Student: The target is gas vesicle protein F (GvpF) from Haloferax mediterranei: MSDNLYTYGVIEQEDIELEIDGVAGAERVYTVDYRTLSAVVSDIDTTDPERTDEDVQVHNTVLQHVLEYDGGRTVVPMSFGMAFKNGRTLKGVMRGARRALRSALNDIEGTVELGVKIITSSEGGVSHDAIRADIGDRLSELSINETENDLFSDRLVVNKSYLVARDRRDDFDAAIDTIEEEYGDELTVQYTGPWAPYNFVDIHIGADQQRGR

The starting design is an antibody Fv: VH: EVQLVESGGGLVKPGGSLRLSCAASGFTFSKYAMHWVRQTPEKRLEWVATIDSGGSYTRFPDSVKGRFTISRDNAKNSLYLQMNSLRAEDTAVYYCARHTYYDFWKEHNAFDVWGQGTTVTVSS VL: DIVMTQTPLSLSVTPGQPASISCKSSQRLYVSYNEDYLNWYLQKPGQSPQLLIYYESKRASGVPDRFSGSGSGTDFTLKISRVEAEDVGVYYCMQATHRPYTFGGGTKVEIK

Predicted starting complex, target first:
Amino acid sequence: MSDNLYTYGVIEQEDIELEIDGVAGAERVYTVDYRTLSAVVSDIDTTDPERTDEDVQVHNTVLQHVLEYDGGRTVVPMSFGMAFKNGRTLKGVMRGARRALRSALNDIEGTVELGVKIITSSEGGVSHDAIRADIGDRLSELSINETENDLFSDRLVVNKSYLVARDRRDDFDAAIDTIEEEYGDELTVQYTGPWAPYNFVDIHIGADQQRGR
Amino acid sequence: EVQLVESGGGLVKPGGSLRLSCAASGFTFSKYAMHWVRQTPEKRLEWVATIDSGGSYTRFPDSVKGRFTISRDNAKNSLYLQMNSLRAEDTAVYYCARHTYYDFWKEHNAFDVWGQGTTVTVSS
Amino acid sequence: DIVMTQTPLSLSVTPGQPASISCKSSQRLYVSYNEDYLNWYLQKPGQSPQLLIYYESKRASGVPDRFSGSGSGTDFTLKISRVEAEDVGVYYCMQATHRPYTFGGGTKVEIK
């Protein structure tokens, strides 16, 4: 069988082995150590995996599971498709990126990402600005950081990702519930997560490193 | 048939102003965000402006922010680009482009329909 | 701003032969989980650009299946399995993940 490894993300060094669905039909997700870091991986028969909607969803489900498994941990997520021909190649890439990976883990320590879209039953106007300000203030107070995504529809009044400390997550969930109760049928809330903080991590690992030397 | 037709291009001196129009047909204009994209004489494509389906959310790159304004009239199925304080580097073919339909459950970001373009030349 | 780097700058291809175009971004293109807004456009001679591939790998309506997109993160590829005369033109990648939206410099495809 091939020695290829598909990589989902990087965590603080920890031995993990999970019997869950992985990319390309893998049935086991586990860790490969490099010093104080571990890469979350599964076995794969290629270094150029096909990107399908199903496997993209599997990739994210694996990361979400690792994020929350056994008390949770900090996870630096990798892009879909990061596959390496063997463990030596993977460790070489981790060695080259060690400072960046450590910095990312420190920056997002103890946090999760939560996504929020607020959709109104009415078209734009002054009431939308008031709703946006009210909801924005309430959620921003409960977060460490946020990013704003584009508002392409006049019914979309909030489209944000939030970086939230794990110990403030219940408060954030409660705020979402309260918003839904207060506004009723005037708003639809799309609330997603917890995710590894994709929008709050800035790490580049190029495809050329996947091939090894 | 879905169509976008730009007009209003021409020759203008540096510091001048020009207003471009884009007429839309064959689809429900008011449900789509719209963009302006320009192509320089060197054939580089540059995003210039975005407007949401209702007209209240607009965005611009720093290169044109403060000089260009985007607007729409949904009753007339029309998109506009007001260009002020024009510079030589604004010389380009200007395209209007339709954003993919924003379904809150489907997140595709692309420009799926483009007009034929209108040429703006900024020269002394 | 995210710089999109295309290689090669031009291709001269014998009809029926494959072609491959690379597009690399200066940073990864995630917006949310799995949302790589990487698009490919074709500008045929004398025409405006047309959407070819969106969401990195999905073909726009009417695009033949000889076109395929792949990649993730920072590295993306457009492949044409068998180049035909009608495929001549300039190919552009675009990222629509982060403002400002940015295009690659273009790859000209010609027939030998």
């Amino acid at each position: 069988m091939s020695d290829n490894l598909y990589t989902y993300g990087v965590i603080e060094q920890e031995d993990i082995e999970l019997e869950i669905d992985g990319v390309a039909g893998a049935e086991r997700v586990y860790t490969v150590d490099y010093r104080t870091l571990s890469a979350v991986v599964s076995d794969i028969d290629t270094t150029d995996p096909e990107r399908t909607d199903e496997d993209v969803q599997v990739h994210n489900t694996v990361l979400q599971h690792v994020l929350e498994y056994d008390g949770g941990r900090t996870v630096v997520p990798m892009s879909f498709g990061m596959a390496f021909k063997n463990g030596r190649t993977l460790k070489g890439v981790m060695r080259g990126a060690r400072r960046a990976l450590r910095s990312a883990l420190n920056d997002i320590e103890g946090t999760v990402e939560l996504g929020v879209k607020i959709i109104t039953s009415s078209e734009g106007g002054v009431s939308h600005d008031a709703i946006r300000a009210d909801i924005g203030d309430r959620l921003s107070e409960l977060s460490i950081n946020e990013t704003e995504n584009d508002l392409f529809s006049d019914r979309l009044v909030v489209n944000k990702s939030y970086l939230v400390a794990r110990d403030r997550r219940d408060d954030f969930d409660a705020a979402i519930d309260t918003i839904e109760e207060e506004y009723g049928d005037e708003l639809t809330v799309q609330y997603t997560g917890p995710w590894a903080p994709y929008n709050f991590v800035d790490i580049h690992i190029g495809a050329d490193q996947q091939r090894g030397r | 048939e879905v169509q976008l037709v730009e007009s209003g291009g021409g020759l203008v001196k540096p510091g001048g102003s020009l207003r471009l129009s884009c007429a839309a047909s064959g689809f429900t204009f008011s449900k789509y965000a719209m963009h302006w994209v320009r192509q320089t004489p060197e054939k580089r494509l540059e995003w210039v402006a975005t407007i949401d389906s209702g007209g209240s959310y607009t965005r611009f790159p720093d290169s044109v922010k403060g000089r260009f304004t985007i607007s729409r009239d949904n009753a007339k199925n029309s998109l506009y680009l007001q260009m002020n304080s024009l510079r030589a580097e604004d010389t380009a073919v200007y395209y209007c482009a339709r954003h993919t339909y924003y379904d809150f459950w489907k997140e595709h970001n692309a420009f799926d329909v483009w007009g034929q373009g209108t040429t703006v030349t900024v020269s002394s | 701003d995210i710089v999109m780097t295309q290689t090669p700058l031009s291709l001269s291809v014998t009809p029926g032969q494959p072609a491959s175009i690379s597009c690399k971004s200066s940073q990864r293109l995630y917006v949310s989980y799995n949302e790589d807004y990487l698009n490919w456009y074709l500008q045929k001679p004398g025409q405006s650009p047309q959407l070819l591939i969106y969401y990195e790998s999905k073909r726009a309506s009417g695009v033949p299946d000889r076109f395929s997109g792949s990649g993730s993160g920072t590295d993306f590829t457009l492949k044409i399995s068998r180049v035909e005369a009608e495929d001549v033109g300039v190919y552009y990648c675009m990222q629509a993940t982060h403002r400002p939206y940015t295009f690659g410099g273009g790859t000209k495809v010609e027939i030998k």

How does it sit on the target?

Tutor: Every structure and outcome here is computed, not measured, with effects judged by comparing predicted interfaces. H: and L: mark the binder's heavy and light chains, each numbered sequentially, and target residues have no prefix.

The heavy chain gathers around a target loop, with H:Ala33, H:Thr50, H:Asp52, H:His99 and H:Tyr102 all against Phe152. Nearby, H:Phe104 meets Ile119, Ser153 and Leu156. On the light chain, L:Tyr30 and L:Tyr33 rest on Tyr198, while salt bridges join L:Glu56 to Arg51, L:Lys58 to Asp53 and L:Arg99 to Asp150. This design is the parent until a variant outperforms it and takes over that role.

Student: One variant combines H:His35 to Leu with L:Tyr33 to Met. The histidine has no consistent target contact, while the tyrosine lies against Asn60, Trp195, Ala196 and Tyr198. What happens?

Tutor: The modelled interface deteriorates sharply, and no reliable pose emerges. A flexible methionine may be a poor substitute for a broad ring among aromatic neighbours, but the heavy-chain edit could also be responsible.

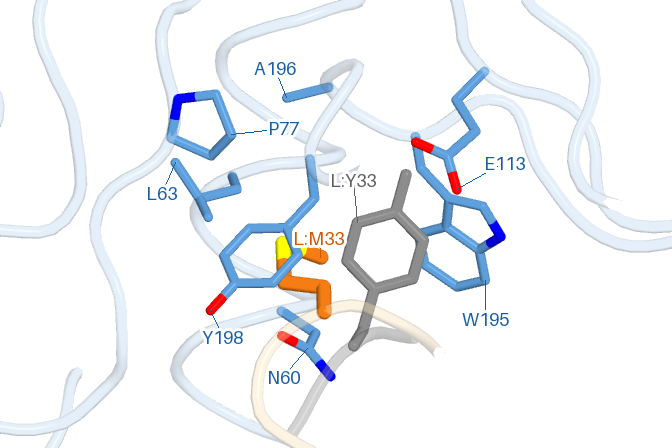
L:Tyr33 to Met, with the old side chain gray, the new one orange and target residues blue, including Asn60, Trp195 and Tyr198. These views use one predicted model apiece and draw its polar contacts as dashes; the text counts only contacts that most of the models share.

Student: What about L:Gln27 to Leu with L:Val31 to Tyr? The old residues only graze His204 and Asn199, respectively.

Tutor: This variant underperforms in silico, so the parent stays. The binder cannot be placed with confidence, and such faint original contacts do not explain the loss or show which edit causes it.

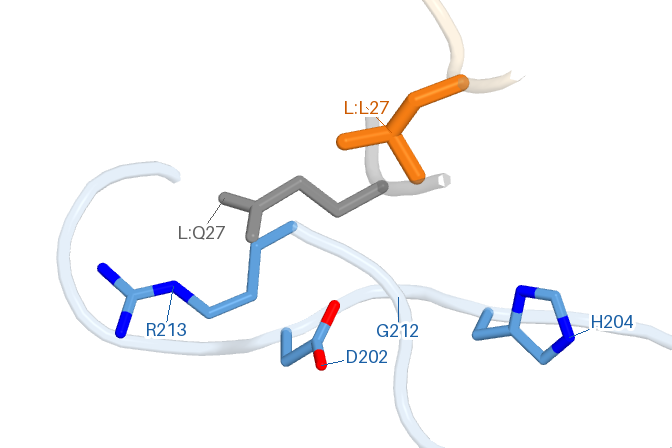
L:Gln27 to Leu, with target Asp202, His204, Gly212 and Arg213.

Student: Suppose L:Val31 to His, beside Asn199, comes with L:Glu56 to Val, replacing the salt-bridge partner of Arg51.

Tutor: That pair is superior by the score, and both edits carry forward. L:His31 touches Asn149 and hydrogen-bonds to it, while L:Val56 still leans on Arg51 without the charge pairing. New hydrogen bonds also link L:Ser32 to Asn199, L:Tyr33 to Trp195 and the H:Phe104 backbone to Gln190. The polar histidine may help seat its loop, though neither edit can be credited alone.

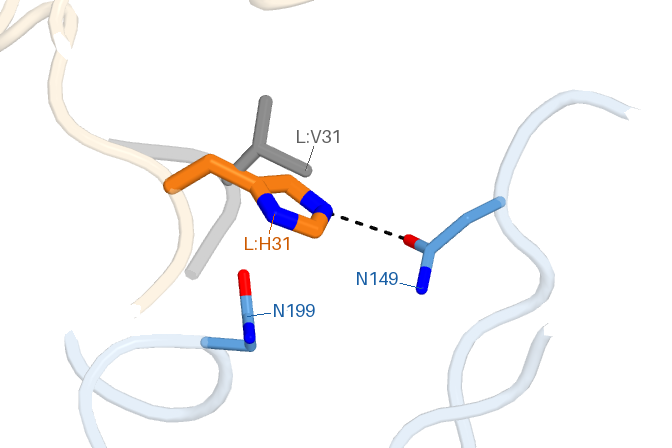
L:Val31 to His, with target Asn149 and Asn199.

Student: And H:His99 to Asn together with L:Val56 to Glu? The histidine contacts Phe152, and the valine Arg51.

Tutor: The result is far inferior by the score, with no dependable pose. The starting design accommodates glutamate at that position, so suspicion falls on losing the histidine ring beside Phe152, but this variant does not separate the two.

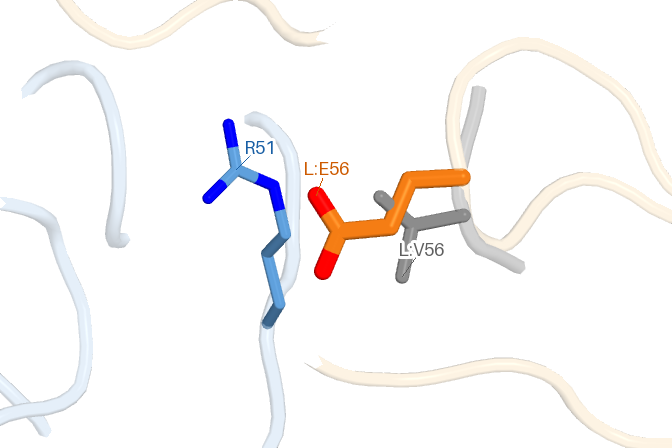
L:Val56 to Glu, with target Arg51.

Student: H:Asn109 only brushes Phe152. How does H:Asn109 to Gln fare?

Tutor: It underperforms heavily in silico, leaving the binder's placement uncertain. Glutamine offers the same amide one carbon farther out, and the contacts do not explain why so modest a change costs so much.

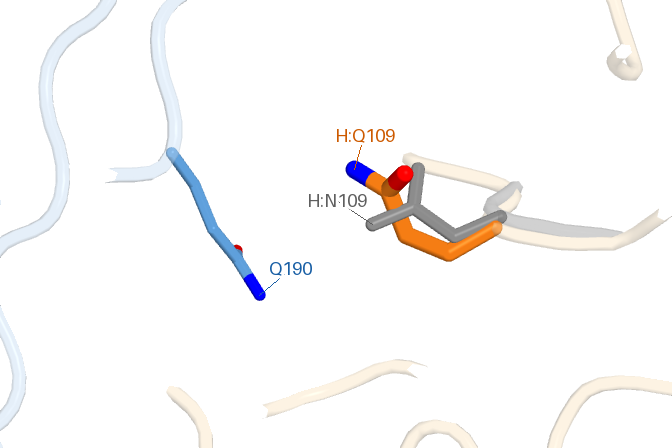
H:Asn109 to Gln, with the old binder overlaid on the new pose and target Gln190 drawn.

Student: L:Lys58 forms a salt bridge with Asp53. What follows from L:Lys58 to Gly?

Tutor: The modelled interface deteriorates severely, and there is no trustworthy pose to inspect. Glycine removes the positive charge facing Asp53 and makes the backbone more flexible, either of which could account for the loss. The parent keeps its lysine.

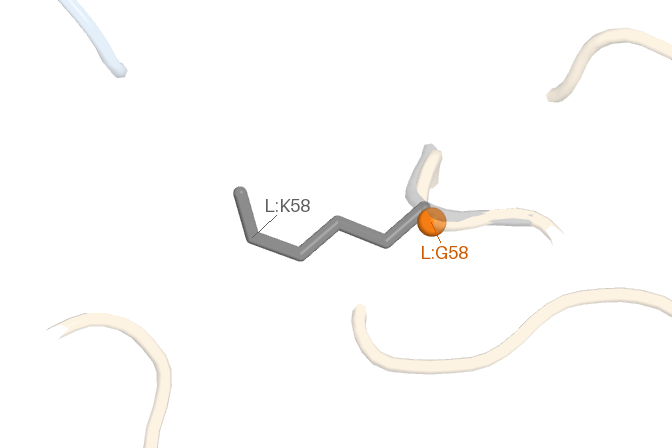
L:Lys58 to Gly, with the old binder overlaid on the new pose and no target residue near enough to draw.

Student: Back at the asparagine that brushes Phe152, what does H:Asn109 to Arg do?

Tutor: It outperforms the parent in silico and replaces it. The arginine lies against Phe152 and forms a salt bridge with Asp150, although H:Glu107 loses its bridge to Lys117 and L:His31 its packing against Asn149. Length alone therefore seems an unlikely explanation for the glutamine result. Arginine probably suits this spot because it combines reach with a charge that complements Asp150.

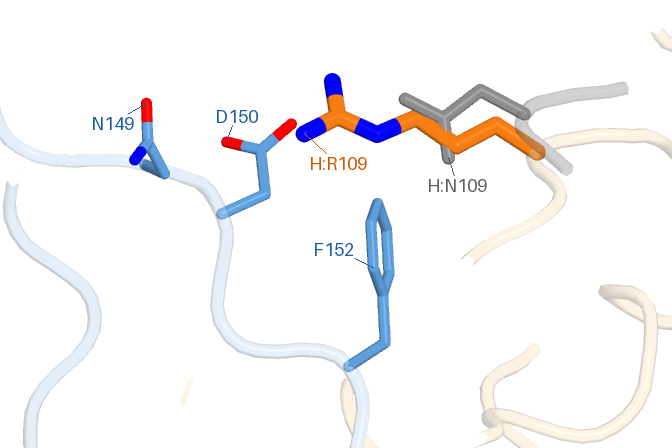
H:Asn109 to Arg, with target Asn149, Asp150 and Phe152.

Student: H:Arg59 makes no lasting contact with the target. What about H:Arg59 to Tyr?

Tutor: The modelled interface improves, and the tyrosine is kept. It rests on Asp150 and hydrogen-bonds to the Leu151 backbone, so a ring tipped with a hydroxyl seems to make use of an idle position.

Its neighbours adjust too. H:Tyr57 lets go of Asp150, and a hydrogen bond to the Asp154 backbone passes from H:Ser53 to H:Asp52, whose negative charge now lies close to that of Asp154.

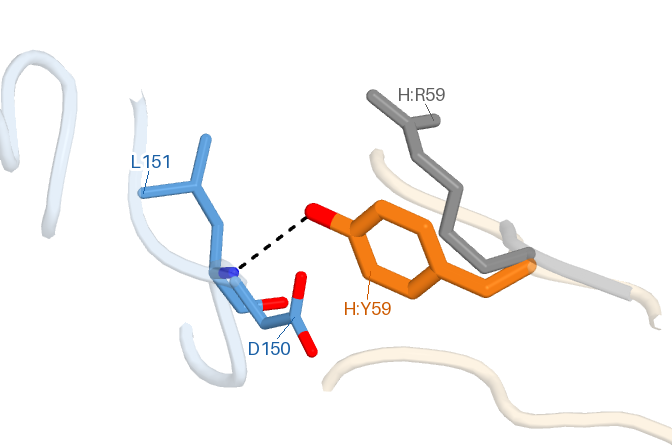
H:Arg59 to Tyr, with target Asp150 and Leu151.

Student: What if H:His99 to Ser is the only edit, replacing the ring against Phe152?

Tutor: By the score it is far inferior, and no convincing pose is found. This time the loss belongs to that position alone. Serine, like asparagine earlier, is smaller and lacks a ring, which suggests that histidine supplies important packing around Phe152.

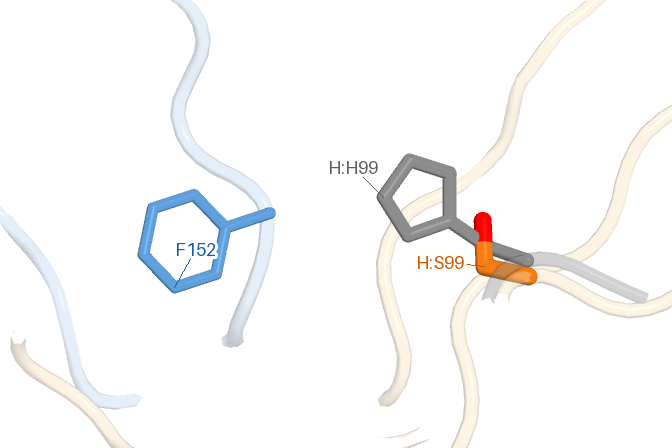
H:His99 to Ser, with target Phe152.

Student: H:Asp52 touches Phe152, Ser153 and Asp154, bonding to the backbone of Asp154 despite their like charges. How does H:Asp52 to Tyr turn out?

Tutor: It underperforms in silico by a wide margin, and its contacts cannot be read reliably. The like charge is gone, but tyrosine is probably too bulky for a position so close to the target loop.

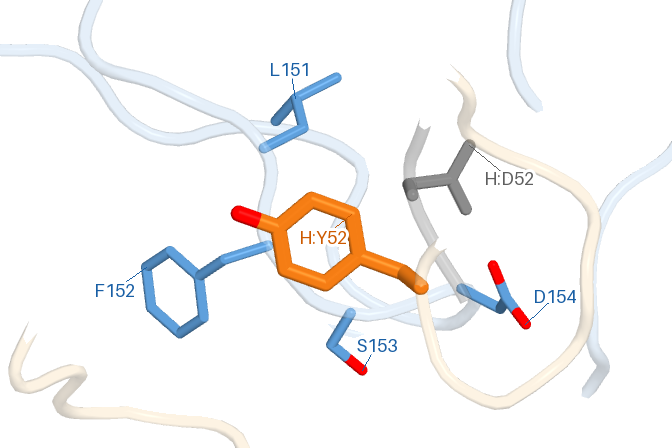
H:Asp52 to Tyr, with target Leu151, Phe152, Ser153 and Asp154.

Student: And H:Asp52 to Ser, against that same stretch from Phe152 to Asp154?

Tutor: This variant is superior by the score and becomes the parent. Serine keeps the contact with Phe152 and hydrogen-bonds to Asp154, which also gains bonds from the backbones of H:Ser53, H:Gly54 and H:Gly55. A small, neutral hydroxyl likely relieves the repulsion and lets the binder's loop cradle the target's carboxylate.

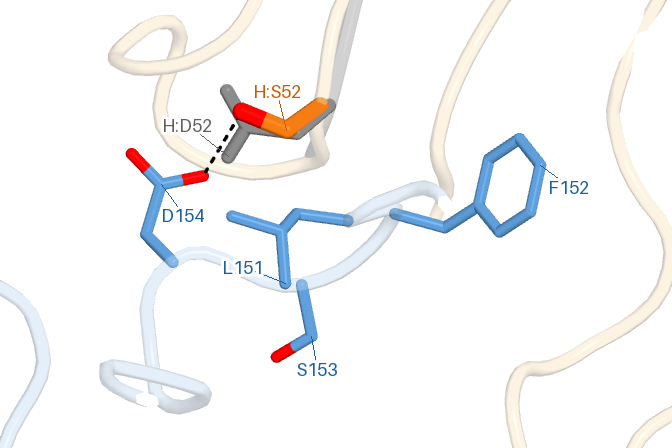
H:Asp52 to Ser, with target Leu151, Phe152, Ser153 and Asp154.

Student: H:Gly54 bonds to Asp154 through its backbone. What comes of H:Gly54 to Tyr?

Tutor: The modelled interface holds about level, so the parent keeps glycine. Tyrosine preserves the backbone bond and touches Glu123 and Asp154. Among other shifts, H:Tyr57 gains a hydrogen bond to Arg132 and L:Tyr30 leaves Ser79. There appears to be room for a ring, but the added contacts bring no clear benefit.

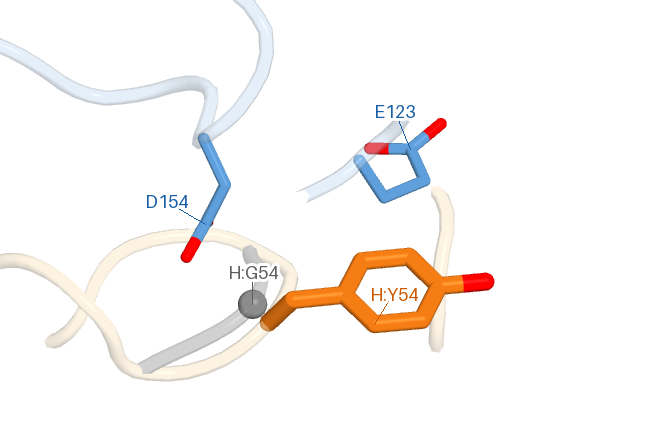
H:Gly54 to Tyr, with target Glu123 and Asp154.

Student: H:Ser56 hydrogen-bonds to Asp154 through both backbone and side chain. What about H:Ser56 to Thr?

Tutor: It is comparable by the score and is not carried forward. Threonine bonds to Asp154 in the same ways, probably because it retains the hydroxyl. Elsewhere, H:Tyr57 engages Arg132 and L:Arg28 bonds to the Ile205 backbone, while H:Lys106 loses a salt bridge to Asp53 and L:His31 its bond to Asn149.

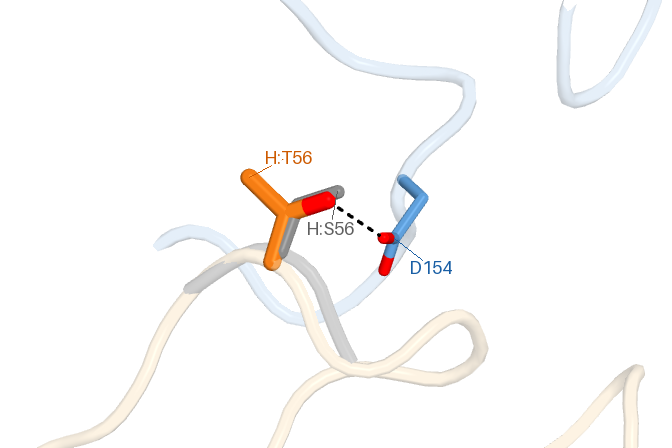
H:Ser56 to Thr, with target Asp154.

Student: H:Ser52 touches Phe152 and bonds to Asp154. How does H:Ser52 to Ile compare?

Tutor: It underperforms the parent in silico. Isoleucine touches both target residues but has no hydroxyl to offer, and the backbones of H:Ser53, H:Gly55 and H:Ser56 lose their bonds to Asp154. Gains elsewhere, such as H:Trp105 against Ile119, do not compensate. A branched, nonpolar side chain probably disrupts the polar cradle.

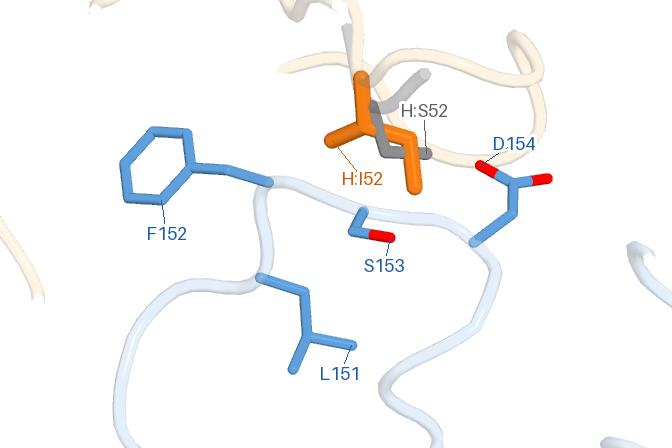
H:Ser52 to Ile, with target Leu151, Phe152, Ser153 and Asp154.

Student: Which design is best overall?

Tutor: The one carrying L:Val31 to His, L:Glu56 to Val, H:Asn109 to Arg, H:Arg59 to Tyr and H:Asp52 to Ser. It far outperforms the start in silico, and its interface is predicted with confidence.

Its sequence is: VH: EVQLVESGGGLVKPGGSLRLSCAASGFTFSKYAMHWVRQTPEKRLEWVATISSGGSYTYFPDSVKGRFTISRDNAKNSLYLQMNSLRAEDTAVYYCARHTYYDFWKEHRAFDVWGQGTTVTVSS VL: DIVMTQTPLSLSVTPGQPASISCKSSQRLYHSYNEDYLNWYLQKPGQSPQLLIYYVSKRASGVPDRFSGSGSGTDFTLKISRVEAEDVGVYYCMQATHRPYTFGGGTKVEIK

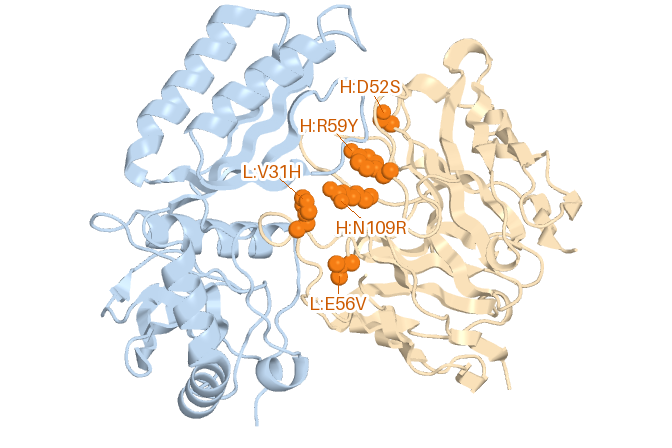
The whole final complex, with the target pale blue, the binder pale orange and side chains that differ from the start as orange spheres.

Student: So what does this target want from a binder?

Tutor: The predictions favor a close fit around its loop from Asp150 to Leu156. Phe152 is enclosed by side chains including the rings of H:His99 and H:Tyr102. Asp150 suits positive partners, H:Arg109 and L:Arg99, with H:Tyr59 alongside. Asp154 suits a small, neutral hydrogen-bond donor, H:Ser52, backed by the following backbone amides. Within that binder loop, H:Tyr54 and H:Thr56 are tolerated without gain.

On the light chain, the predictions favor keeping L:Lys58 opposite Asp53. They also support an aromatic L:Tyr33 beside Trp195, and L:His31 together with L:Val56, though that evidence comes from paired edits. They argue against shrinking H:His99, putting glutamine in place of H:Arg109, reducing L:Lys58 to glycine, or replacing H:Ser52 with an acidic, bulky or nonpolar side chain.